Scientist: The target is a bacterial DUF305 domain-containing protein.

Target sequence: MKTIAIMTAALFAAAPALAQQTGHQGMDHQGMNHAGMMQPSAANPYGPDMMKMHERMMAAKGADAGETWIRQMIEHHRGAITMSQTALRSTRNAEIRREAQKTIDSQNREIATLNAMLRKMGKNPQ

Starting minibinder: MFTEKQKEIIKDYALFQALFGITPGDKKLLTKITKEVVKKYGIDYEDYKEEAKKVLKEYFENQ

Predicted starting complex, target first:
């Protein structure tokens, strides 16, 4: 069992063309394979949430920099909500659970505000 | 000084905090989660913070 787990970890560590690519800047789209980021674990169940948030933020675009910023912030806030829901499933720590719920509530309100800004600009909500 | 598992955890959470912590609420939540996880795996939080700085510097400076 331990030998199998070690071989699996070595396989991921030995072949990541993405690891060579990730030496440049933050988490890129190719980093989804990096060092088990795509494989949730008890220690880090949040990798898939962060990957999805990153993909949606990079795809979020508007007609100009201002609209783009609003659309990217909406996707970031959705990612924060998803991560907080994962935290609620992942820990029994009451302090963390209270903060996670607070984050869900506040980020939902901010998404509503950001979509209202899009409507005032004559744009479709996201 | 850190085991391979501990290094993995430090890198994961350093990137998580750096890339996700945009609002004060996000930063507060990430800090609480990070403290719980690093403690569970035998990593002192102050040592985590020091190592995370090194990890992030290397990550953002590499070409």
């Amino acid at each position: 069992m331990k030998t199998i787990a070690i071989m699996t970890a070595a396989l991921f560590a030995a072949a990541p063309a993405l690891a060579q690519q990730t030496g440049h800047q933050g988490m890129d789209h190719q980093g989804m394979n990096h060092a088990g980021m795509m494989q949730p674990s008890a220690a880090n169940p949040y990798g898939p949430d962060m990957m999805k948030m990153h993909e949606r933020m990079m795809a979020a675009k508007g007609a100009d920099a201002g609209e783009t910023w609003i659309r990217q912030m909406i996707e970031h806030h959705r990612g924060a909500i998803t991560m907080s829901q994962t935290a609620l499933r992942s820990t029994r720590n009451a302090e963390i659970r209270r903060e996670a719920q607070k984050t869900i509530d506040s980020q939902n309100r901010e998404i509503a505000t950001l979509n209202a800004m899009l409507r005032k600009m004559g744009k479709n909500p996201q | 000084m850190f085991t391979e598992k501990q290094k993995e955890i430090i890198k994961d959470y350093a990137l998580f905090q750096a890339l996700f912590g945009i609002t004060p609420g996000d930063k507060k939540l990430l800090t609480k989660i990070t403290k719980e996880v690093v403690k569970k795996y035998g990593i002192d939080y102050e040592d985590y913070k020091e190592e995370a700085k090194k990890v992030l510097k290397e990550y953002f400076e590499n070409q």

All structures and binding effects here are computed, not measured.

The first binder mutant combines p.Leu19Ala, p.Glu36Asp and p.Phe60Ser. Only Glu36 has steady target contacts, hydrogen-bonding to Thr91 and resting on Ile96. How would you categorise the predicted effect?

Colleague: Affinity-reducing, with no reliable placement on the target. The shorter aspartate may fall short of target Thr91, though the other mutations could contribute.

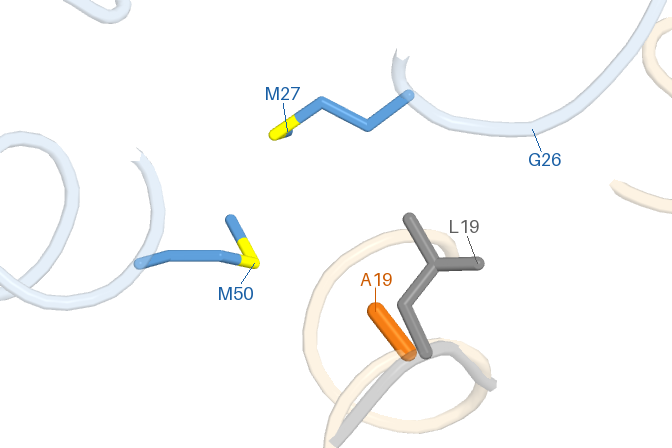
Binder p.Leu19Ala overlaid on the earlier pose, with the old side chain gray, the new orange, and target Gly26, Met27 and Met50 blue. The close-ups each come from a single predicted structure, whose polar contacts are dashed; the text follows the consensus of the predictions, so the two can differ.

Scientist: Binder Asp26 only grazes target His76, Ala80, Thr103 and Gln107. Does p.Asp26Pro gain or lose predicted affinity?

Colleague: It gains a great deal in the prediction, becoming the best design so far. Pro26 settles against target Ala80, Thr103 and Gln107, while binder Leu19, Phe20 and Glu36 pick up contacts. Proline probably steadies the start of helix 2 and avoids burying a charge.

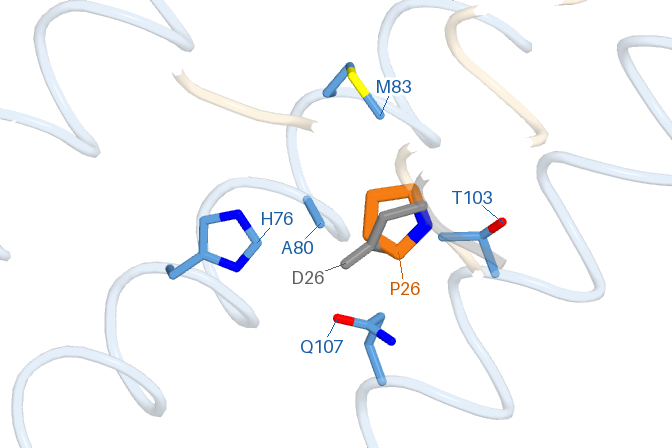
Binder p.Asp26Pro beside target Ala80, Thr103 and Gln107.

Scientist: Could you tell me whether p.Ala18Gly with p.Phe60Tyr improves predicted affinity? Binder Ala18 has no steady partner, and Phe60 brushes target Ala9.

Colleague: No, predicted affinity is steady, so neither is kept. Gly18 skims target Leu18, and Tyr60 lies against target Ala17 and Leu18, apparently for little net benefit.

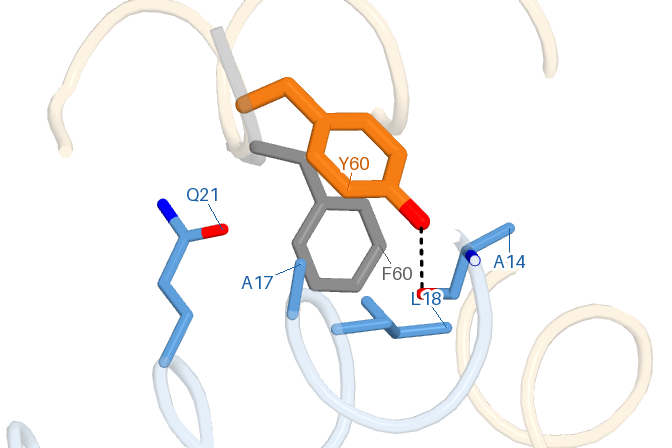
Binder p.Phe60Tyr near target Ala17 and Leu18, with the old binder overlaid on the new pose.

Scientist: Before I order p.Leu29Val with p.Ile33Phe, is binding expected to suffer? Leu29 nestles among target Met83, Ser84, Glu99, Ala100 and Thr103; Ile33 meets target Tyr46 and Ile96.

Colleague: Yes, predicted binding suffers badly, and no dependable pose emerges. Valine may underfill leucine's site, while phenylalanine may crowd its own.

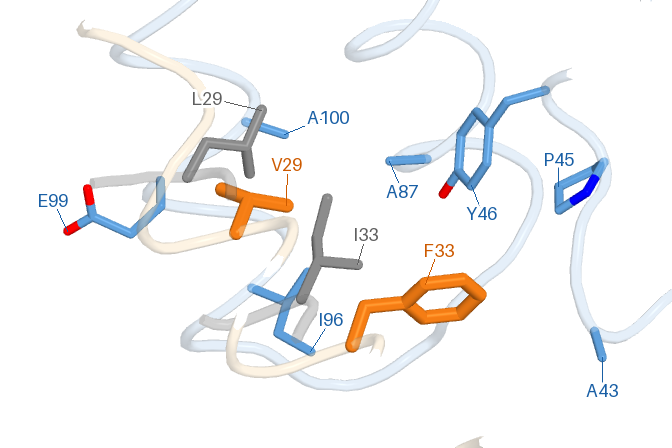
Binder p.Leu29Val and p.Ile33Phe with target Tyr46, Ile96, Glu99 and Ala100.

Scientist: Categorise p.Lys11Ala with p.Leu29Phe, which replace that same leucine and a lysine grazing target Met32.

Colleague: Strongly affinity-reducing, as modelled, with no trustworthy pose. Since Lys11 is peripheral, the likelier cause is an aromatic ring too bulky for position 29.

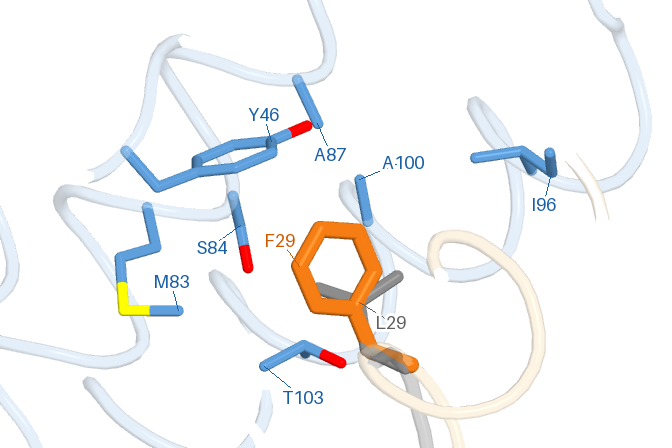
Binder p.Leu29Phe among target Met83, Ser84, Ala100 and Thr103.

Scientist: Do p.Ile22Ala, p.Pro26Asp and p.Lys40Glu together gain or lose predicted affinity? Ile22 touches target His76, Pro26 sits on target Ala80, Thr103 and Gln107, and Lys40 has no steady partner.

Colleague: They lose heavily in the prediction, leaving the placement uncertain. Undoing the helpful proline may be explanation enough, and trimming Ile22 could add to it.

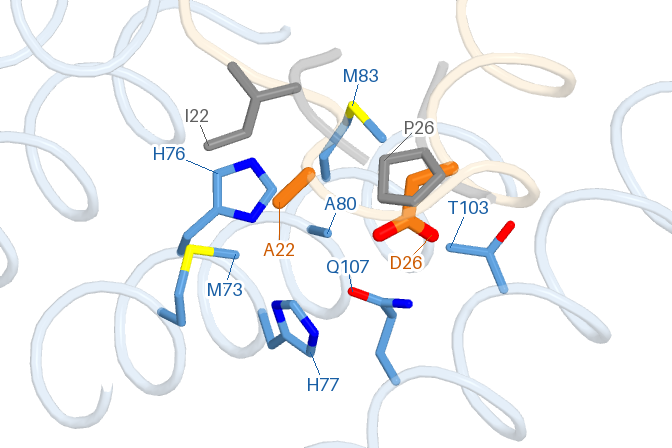
Binder p.Pro26Asp and p.Ile22Ala overlaid on the earlier pose, near target His76, Ala80 and Thr103.

Scientist: Does p.Leu19Gly with p.Thr23Pro improve predicted affinity? Leu19 contacts target Ala10 and Met50; Thr23 skims target Met73, His76, His77 and Gln107.

Colleague: No, predicted affinity drops sharply, without a convincing pose. Glycine removes a hydrophobic side chain and may loosen helix 1, while proline could distort the loop.

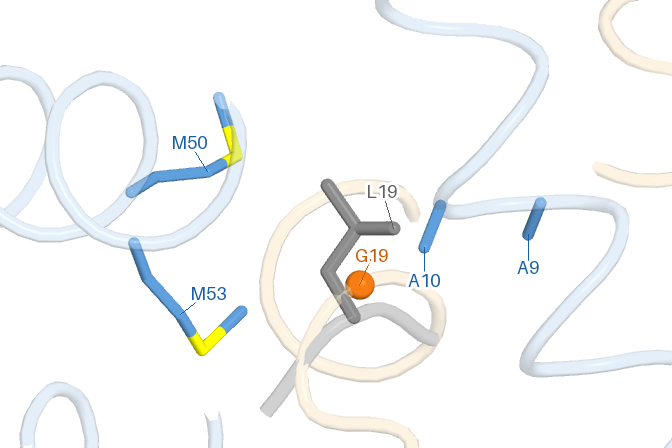
Binder p.Leu19Gly overlaid on the earlier pose, near target Ala10, Met50 and Met53.

Scientist: Would p.Pro26Ser with p.Leu30Lys hurt modelled binding? They replace the proline on target Ala80 and a leucine on target Met83.

Colleague: Yes, modelled binding suffers greatly, and the complex is poorly defined. Polar side chains probably suit this alanine and methionine surface badly.

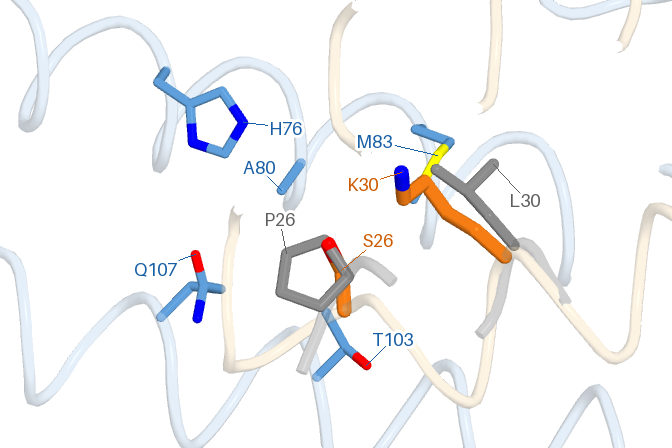
Binder p.Pro26Ser and p.Leu30Lys overlaid on the earlier pose, beside target Ala80, Met83 and Thr103.

Scientist: How would you classify p.Ile22Tyr with p.Gln63Tyr? Ile22 leans on target His76, while the binder's terminal Gln63 lacks steady contact.

Colleague: Affinity-reducing, by prediction. Tyr22 still meets target His76 and Tyr63 reaches target Ala14, so the contacts don't explain the loss.

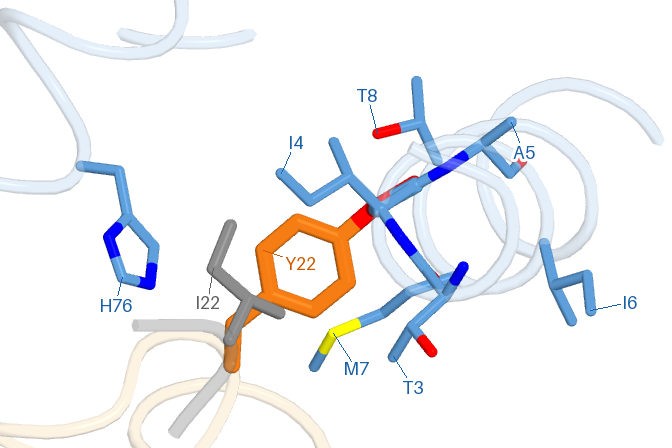
Binder p.Ile22Tyr with target Ile6, Met7 and His76.

Scientist: Take p.Lys28His, p.Lys32Val and p.Ile33Phe. Both lysines touch target Glu99; Lys28 lies near target Lys102, and Lys32 forms a salt bridge with target Glu95. Ile33 contacts target Tyr46 and Ile96. Gain or loss?

Colleague: A large loss of predicted affinity, with no reliable pose. Both mutants containing Phe33 fare badly, suggesting crowding, but neither isolates it, and losing the salt bridge might matter.

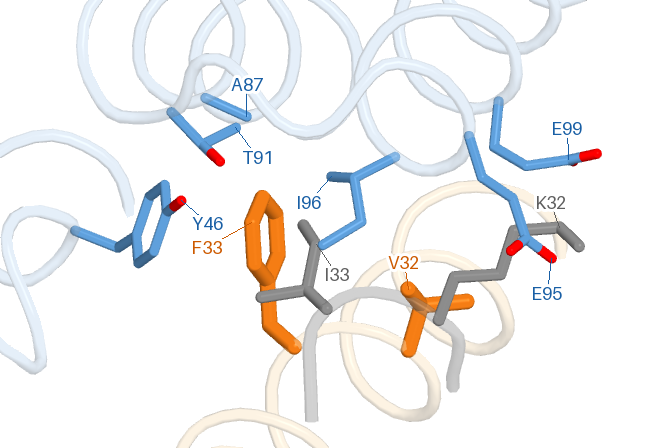
Binder p.Ile33Phe and p.Lys32Val facing target Tyr46, Glu95, Ile96 and Glu99.

Scientist: Binder Phe16 rests on target Tyr46 and Met83, and Phe60 grazes target Ala9. Does p.Phe16Trp with p.Phe60Leu improve computed affinity?

Colleague: No, computed affinity drops. Trp16 keeps target Tyr46 but trades Met83 for Met50, and Leu60 meets target Ala10. Binder Phe20 loses target Asp49, so the larger ring may disturb neighbouring packing.

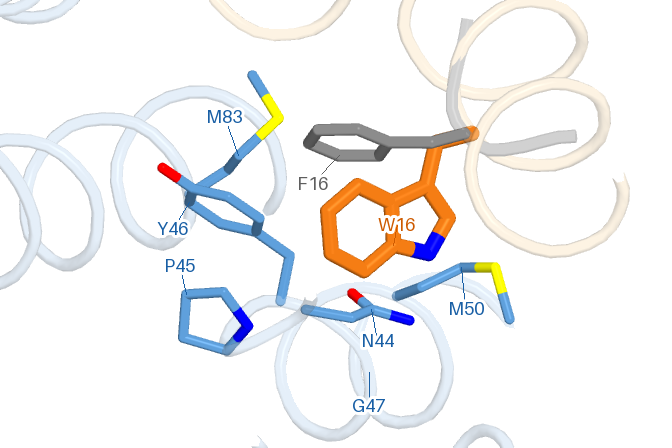
Binder p.Phe16Trp beside target Tyr46, Met50 and Met83.

Scientist: Before I order p.Gly25His with p.Pro26Ser, do they hurt predicted binding? Gly25 skims target Glu99 and Thr103, beside the proline's site on target Ala80, Thr103 and Gln107.

Colleague: Yes, predicted binding suffers severely. The binder shifts: His25 meets target Ser106, Ser26 merely brushes target His76, and Phe20 leaves target Ala80. Losing proline is a likely cause, although histidine may also be too large.

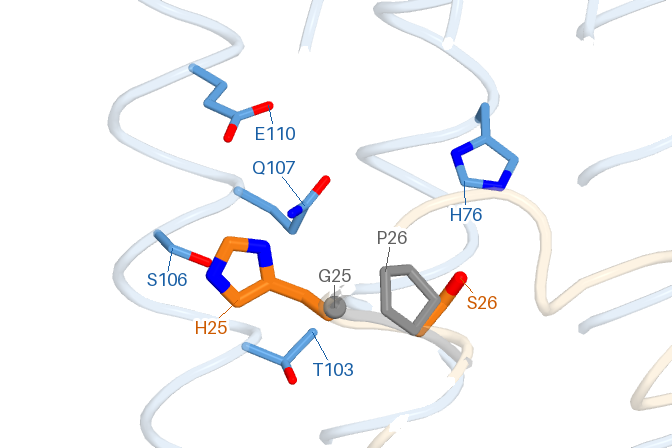
Binder p.Pro26Ser and p.Gly25His near target His76, Thr103 and Ser106, with the old binder overlaid on the new pose.

Scientist: Categorise p.Tyr13Phe, p.Leu19Gly and p.Leu29Lys together. Tyr13 hydrogen-bonds to target Ala43's backbone, Leu19 touches target Ala10 and Met50, and Leu29 fills the site around target Met83 and Ala100.

Colleague: Strongly affinity-reducing in the prediction, with no credible placement. Removing the hydroxyl, stripping a leucine and burying a charge could each contribute.

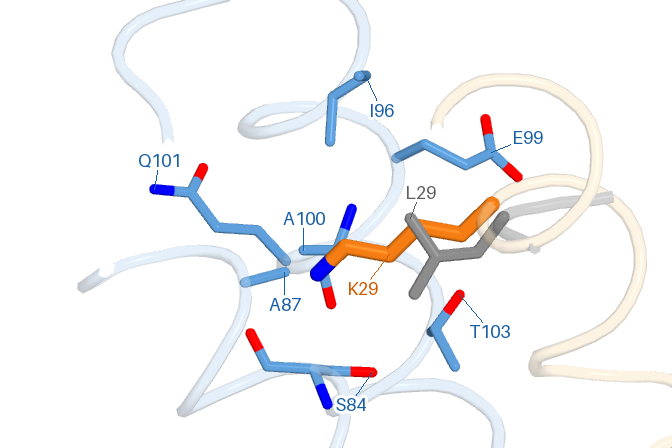
Binder p.Leu29Lys overlaid on the earlier pose, among target Ser84, Glu99 and Ala100.

Scientist: Does p.Leu19Phe with p.Lys32Leu gain or lose against the best design so far? They replace the leucine on target Ala10 and Met50 and the lysine paired with target Glu95.

Colleague: It gains predicted affinity, and both mutations carry forward. In a shifted pose, Phe19 lies on target Met50 and its backbone hydrogen-bonds to target His76. Leu32 still contacts target Glu95 and Glu99, so the salt bridge seems dispensable. Better hydrophobic packing at either position could be responsible.

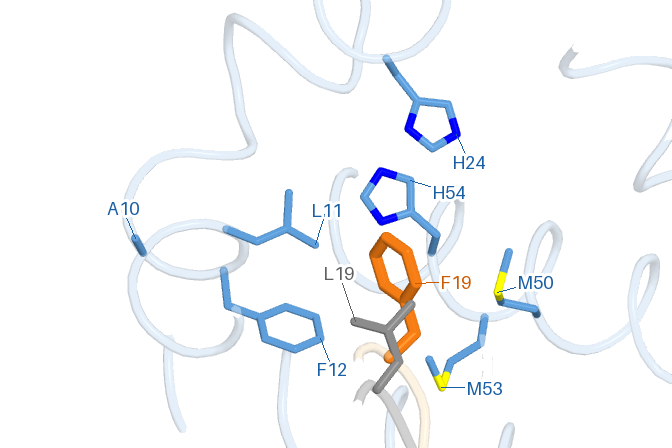
Binder p.Leu19Phe with target Met50, Met53 and His54.

Scientist: Binder Lys11 now touches target Gly31, Tyr59 grazes target Met27, and Phe60 meets target Leu11. Do p.Lys11His, p.Tyr59Val and p.Phe60Tyr improve expected affinity?

Colleague: No, expected affinity holds steady, and none is retained. His11 and Val59 lack stable contacts and Tyr60 only skims target Ala13, suggesting these positions contribute little.

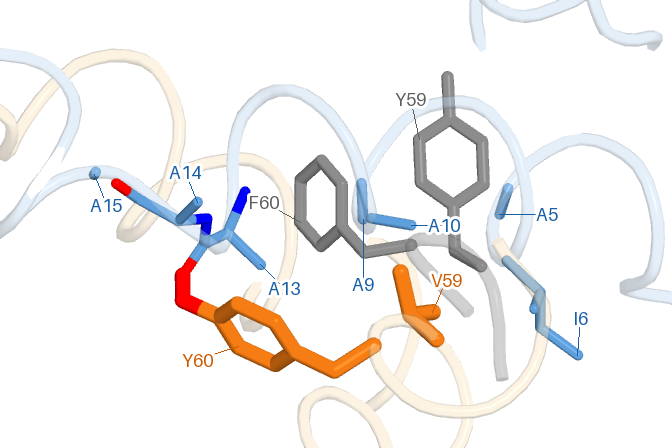
Binder p.Phe60Tyr and p.Tyr59Val near target Ala9, Ala10 and Ala13.

Scientist: Would p.Phe16Leu, p.Glu36Lys and p.Lys40Glu hurt predicted binding? Phe16 contacts target Asn44, Tyr46, Gly47 and Met50; Glu36 hydrogen-bonds to target Thr91 and Asn93; Lys40 has no steady partner.

Colleague: No, they are predicted to help, giving the new best design so far. Leu16 fits against target Met37, Tyr46 and Met50. Lys36 gives up the hydrogen bonds and lies along target Asn93 and Ile96, while Glu40 stays clear. Binder Tyr59 gains a hydrogen bond to target His34 as Phe19 loses its own. Leucine may fit more easily, or Lys36 may suit the nearby target glutamates, but the effects can't be separated.

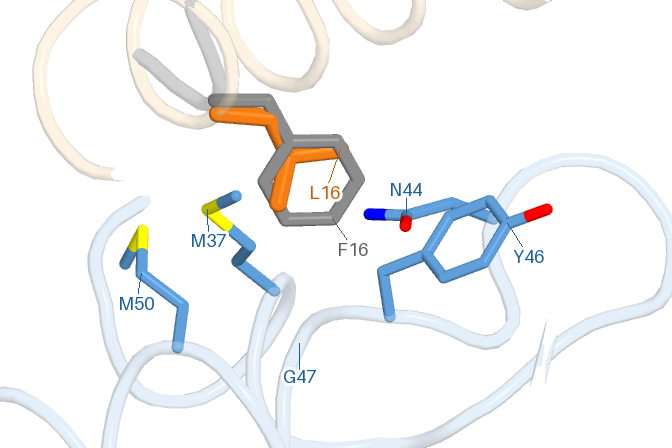
Binder p.Phe16Leu beside target Met37, Tyr46 and Met50.

Scientist: Classify p.Ile9Val, p.Lys11Phe and p.Ile22Gln together. Ile9 brushes target Ala43, Lys11 skims target Met32 and Asn33, and Ile22 rests on target Met73 and His76.

Colleague: Affinity-reducing, as computed. Val9 still brushes target Ala43 and Phe11 meets target Met32, but the pose moves and Gln22 turns to target Met7. Binder Phe20 and Tyr59 lose hydrogen bonds while Phe19 regains one. Isoleucine may anchor the loop better.

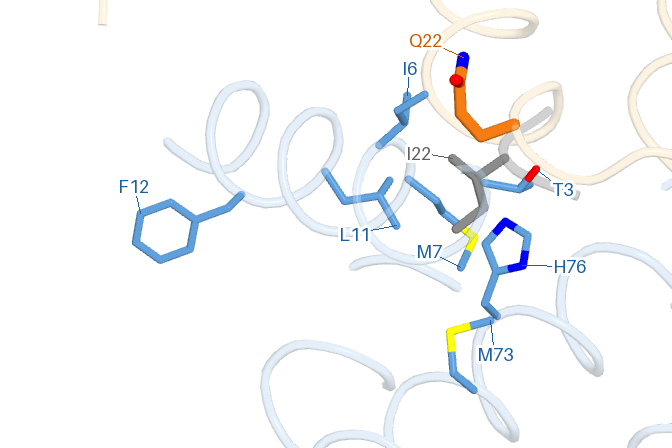
Binder p.Ile22Gln with target Met7, Met73 and His76.

Scientist: Binder Ile43 sits in a loop without steady target contact. Does p.Ile43Leu gain or lose predicted affinity?

Colleague: Neither; predicted affinity is conserved, and isoleucine stays. Leu43 is also off the interface, which probably explains this, although binder Tyr13 picks up target Tyr46 and Leu15 picks up target Met50.

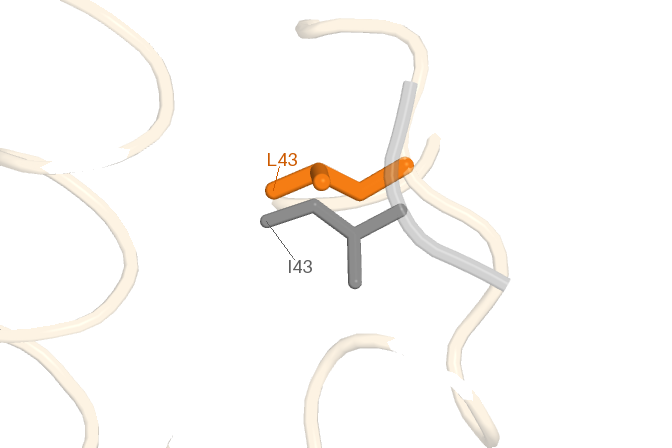
Binder p.Ile43Leu, with no target residue close enough to draw.

Scientist: Which design is best overall?

Colleague: The one carrying p.Phe16Leu, p.Leu19Phe, p.Asp26Pro, p.Lys32Leu, p.Glu36Lys and p.Lys40Glu. It ranks far above the start, with a confidently predicted interface.

Its sequence: MFTEKQKEIIKDYALLQAFFGITPGPKKLLTLITKKVVKEYGIDYEDYKEEAKKVLKEYFENQ

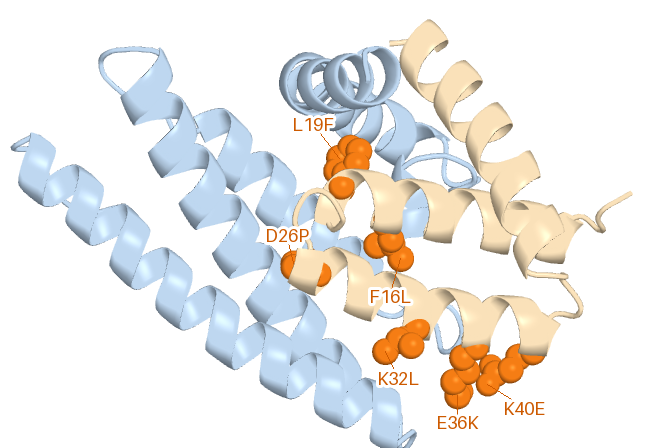
The final complex, with the target pale blue, the binder pale orange and side chains that differ from the start as orange spheres.

Scientist: What does this target want from a binder?

Colleague: The predictions most clearly favor proline at binder position 26, against target Ala80, Thr103 and Gln107. Along helix 2 they favor medium-sized aliphatic side chains: Leu29 and Leu30 on target Met83, and Ile33 on target Tyr46 and Ile96. Leu32 and Lys36 fit too, though each arrives with other mutations.

On helix 1, the favored design puts Leu16, Phe19 and Phe20 around target Met50, with Tyr13 hydrogen-bonding to target Ala43's backbone. In the loop, Ile22 covers target Met73 and His76.

Judging mostly from combined mutations, the predictions disfavor polar residues at binder position 26, lysine at 29 or 30, valine at 29, phenylalanine at 29 or 33, tryptophan at 16, tiny residues at 19, and alanine, tyrosine or glutamine at 22.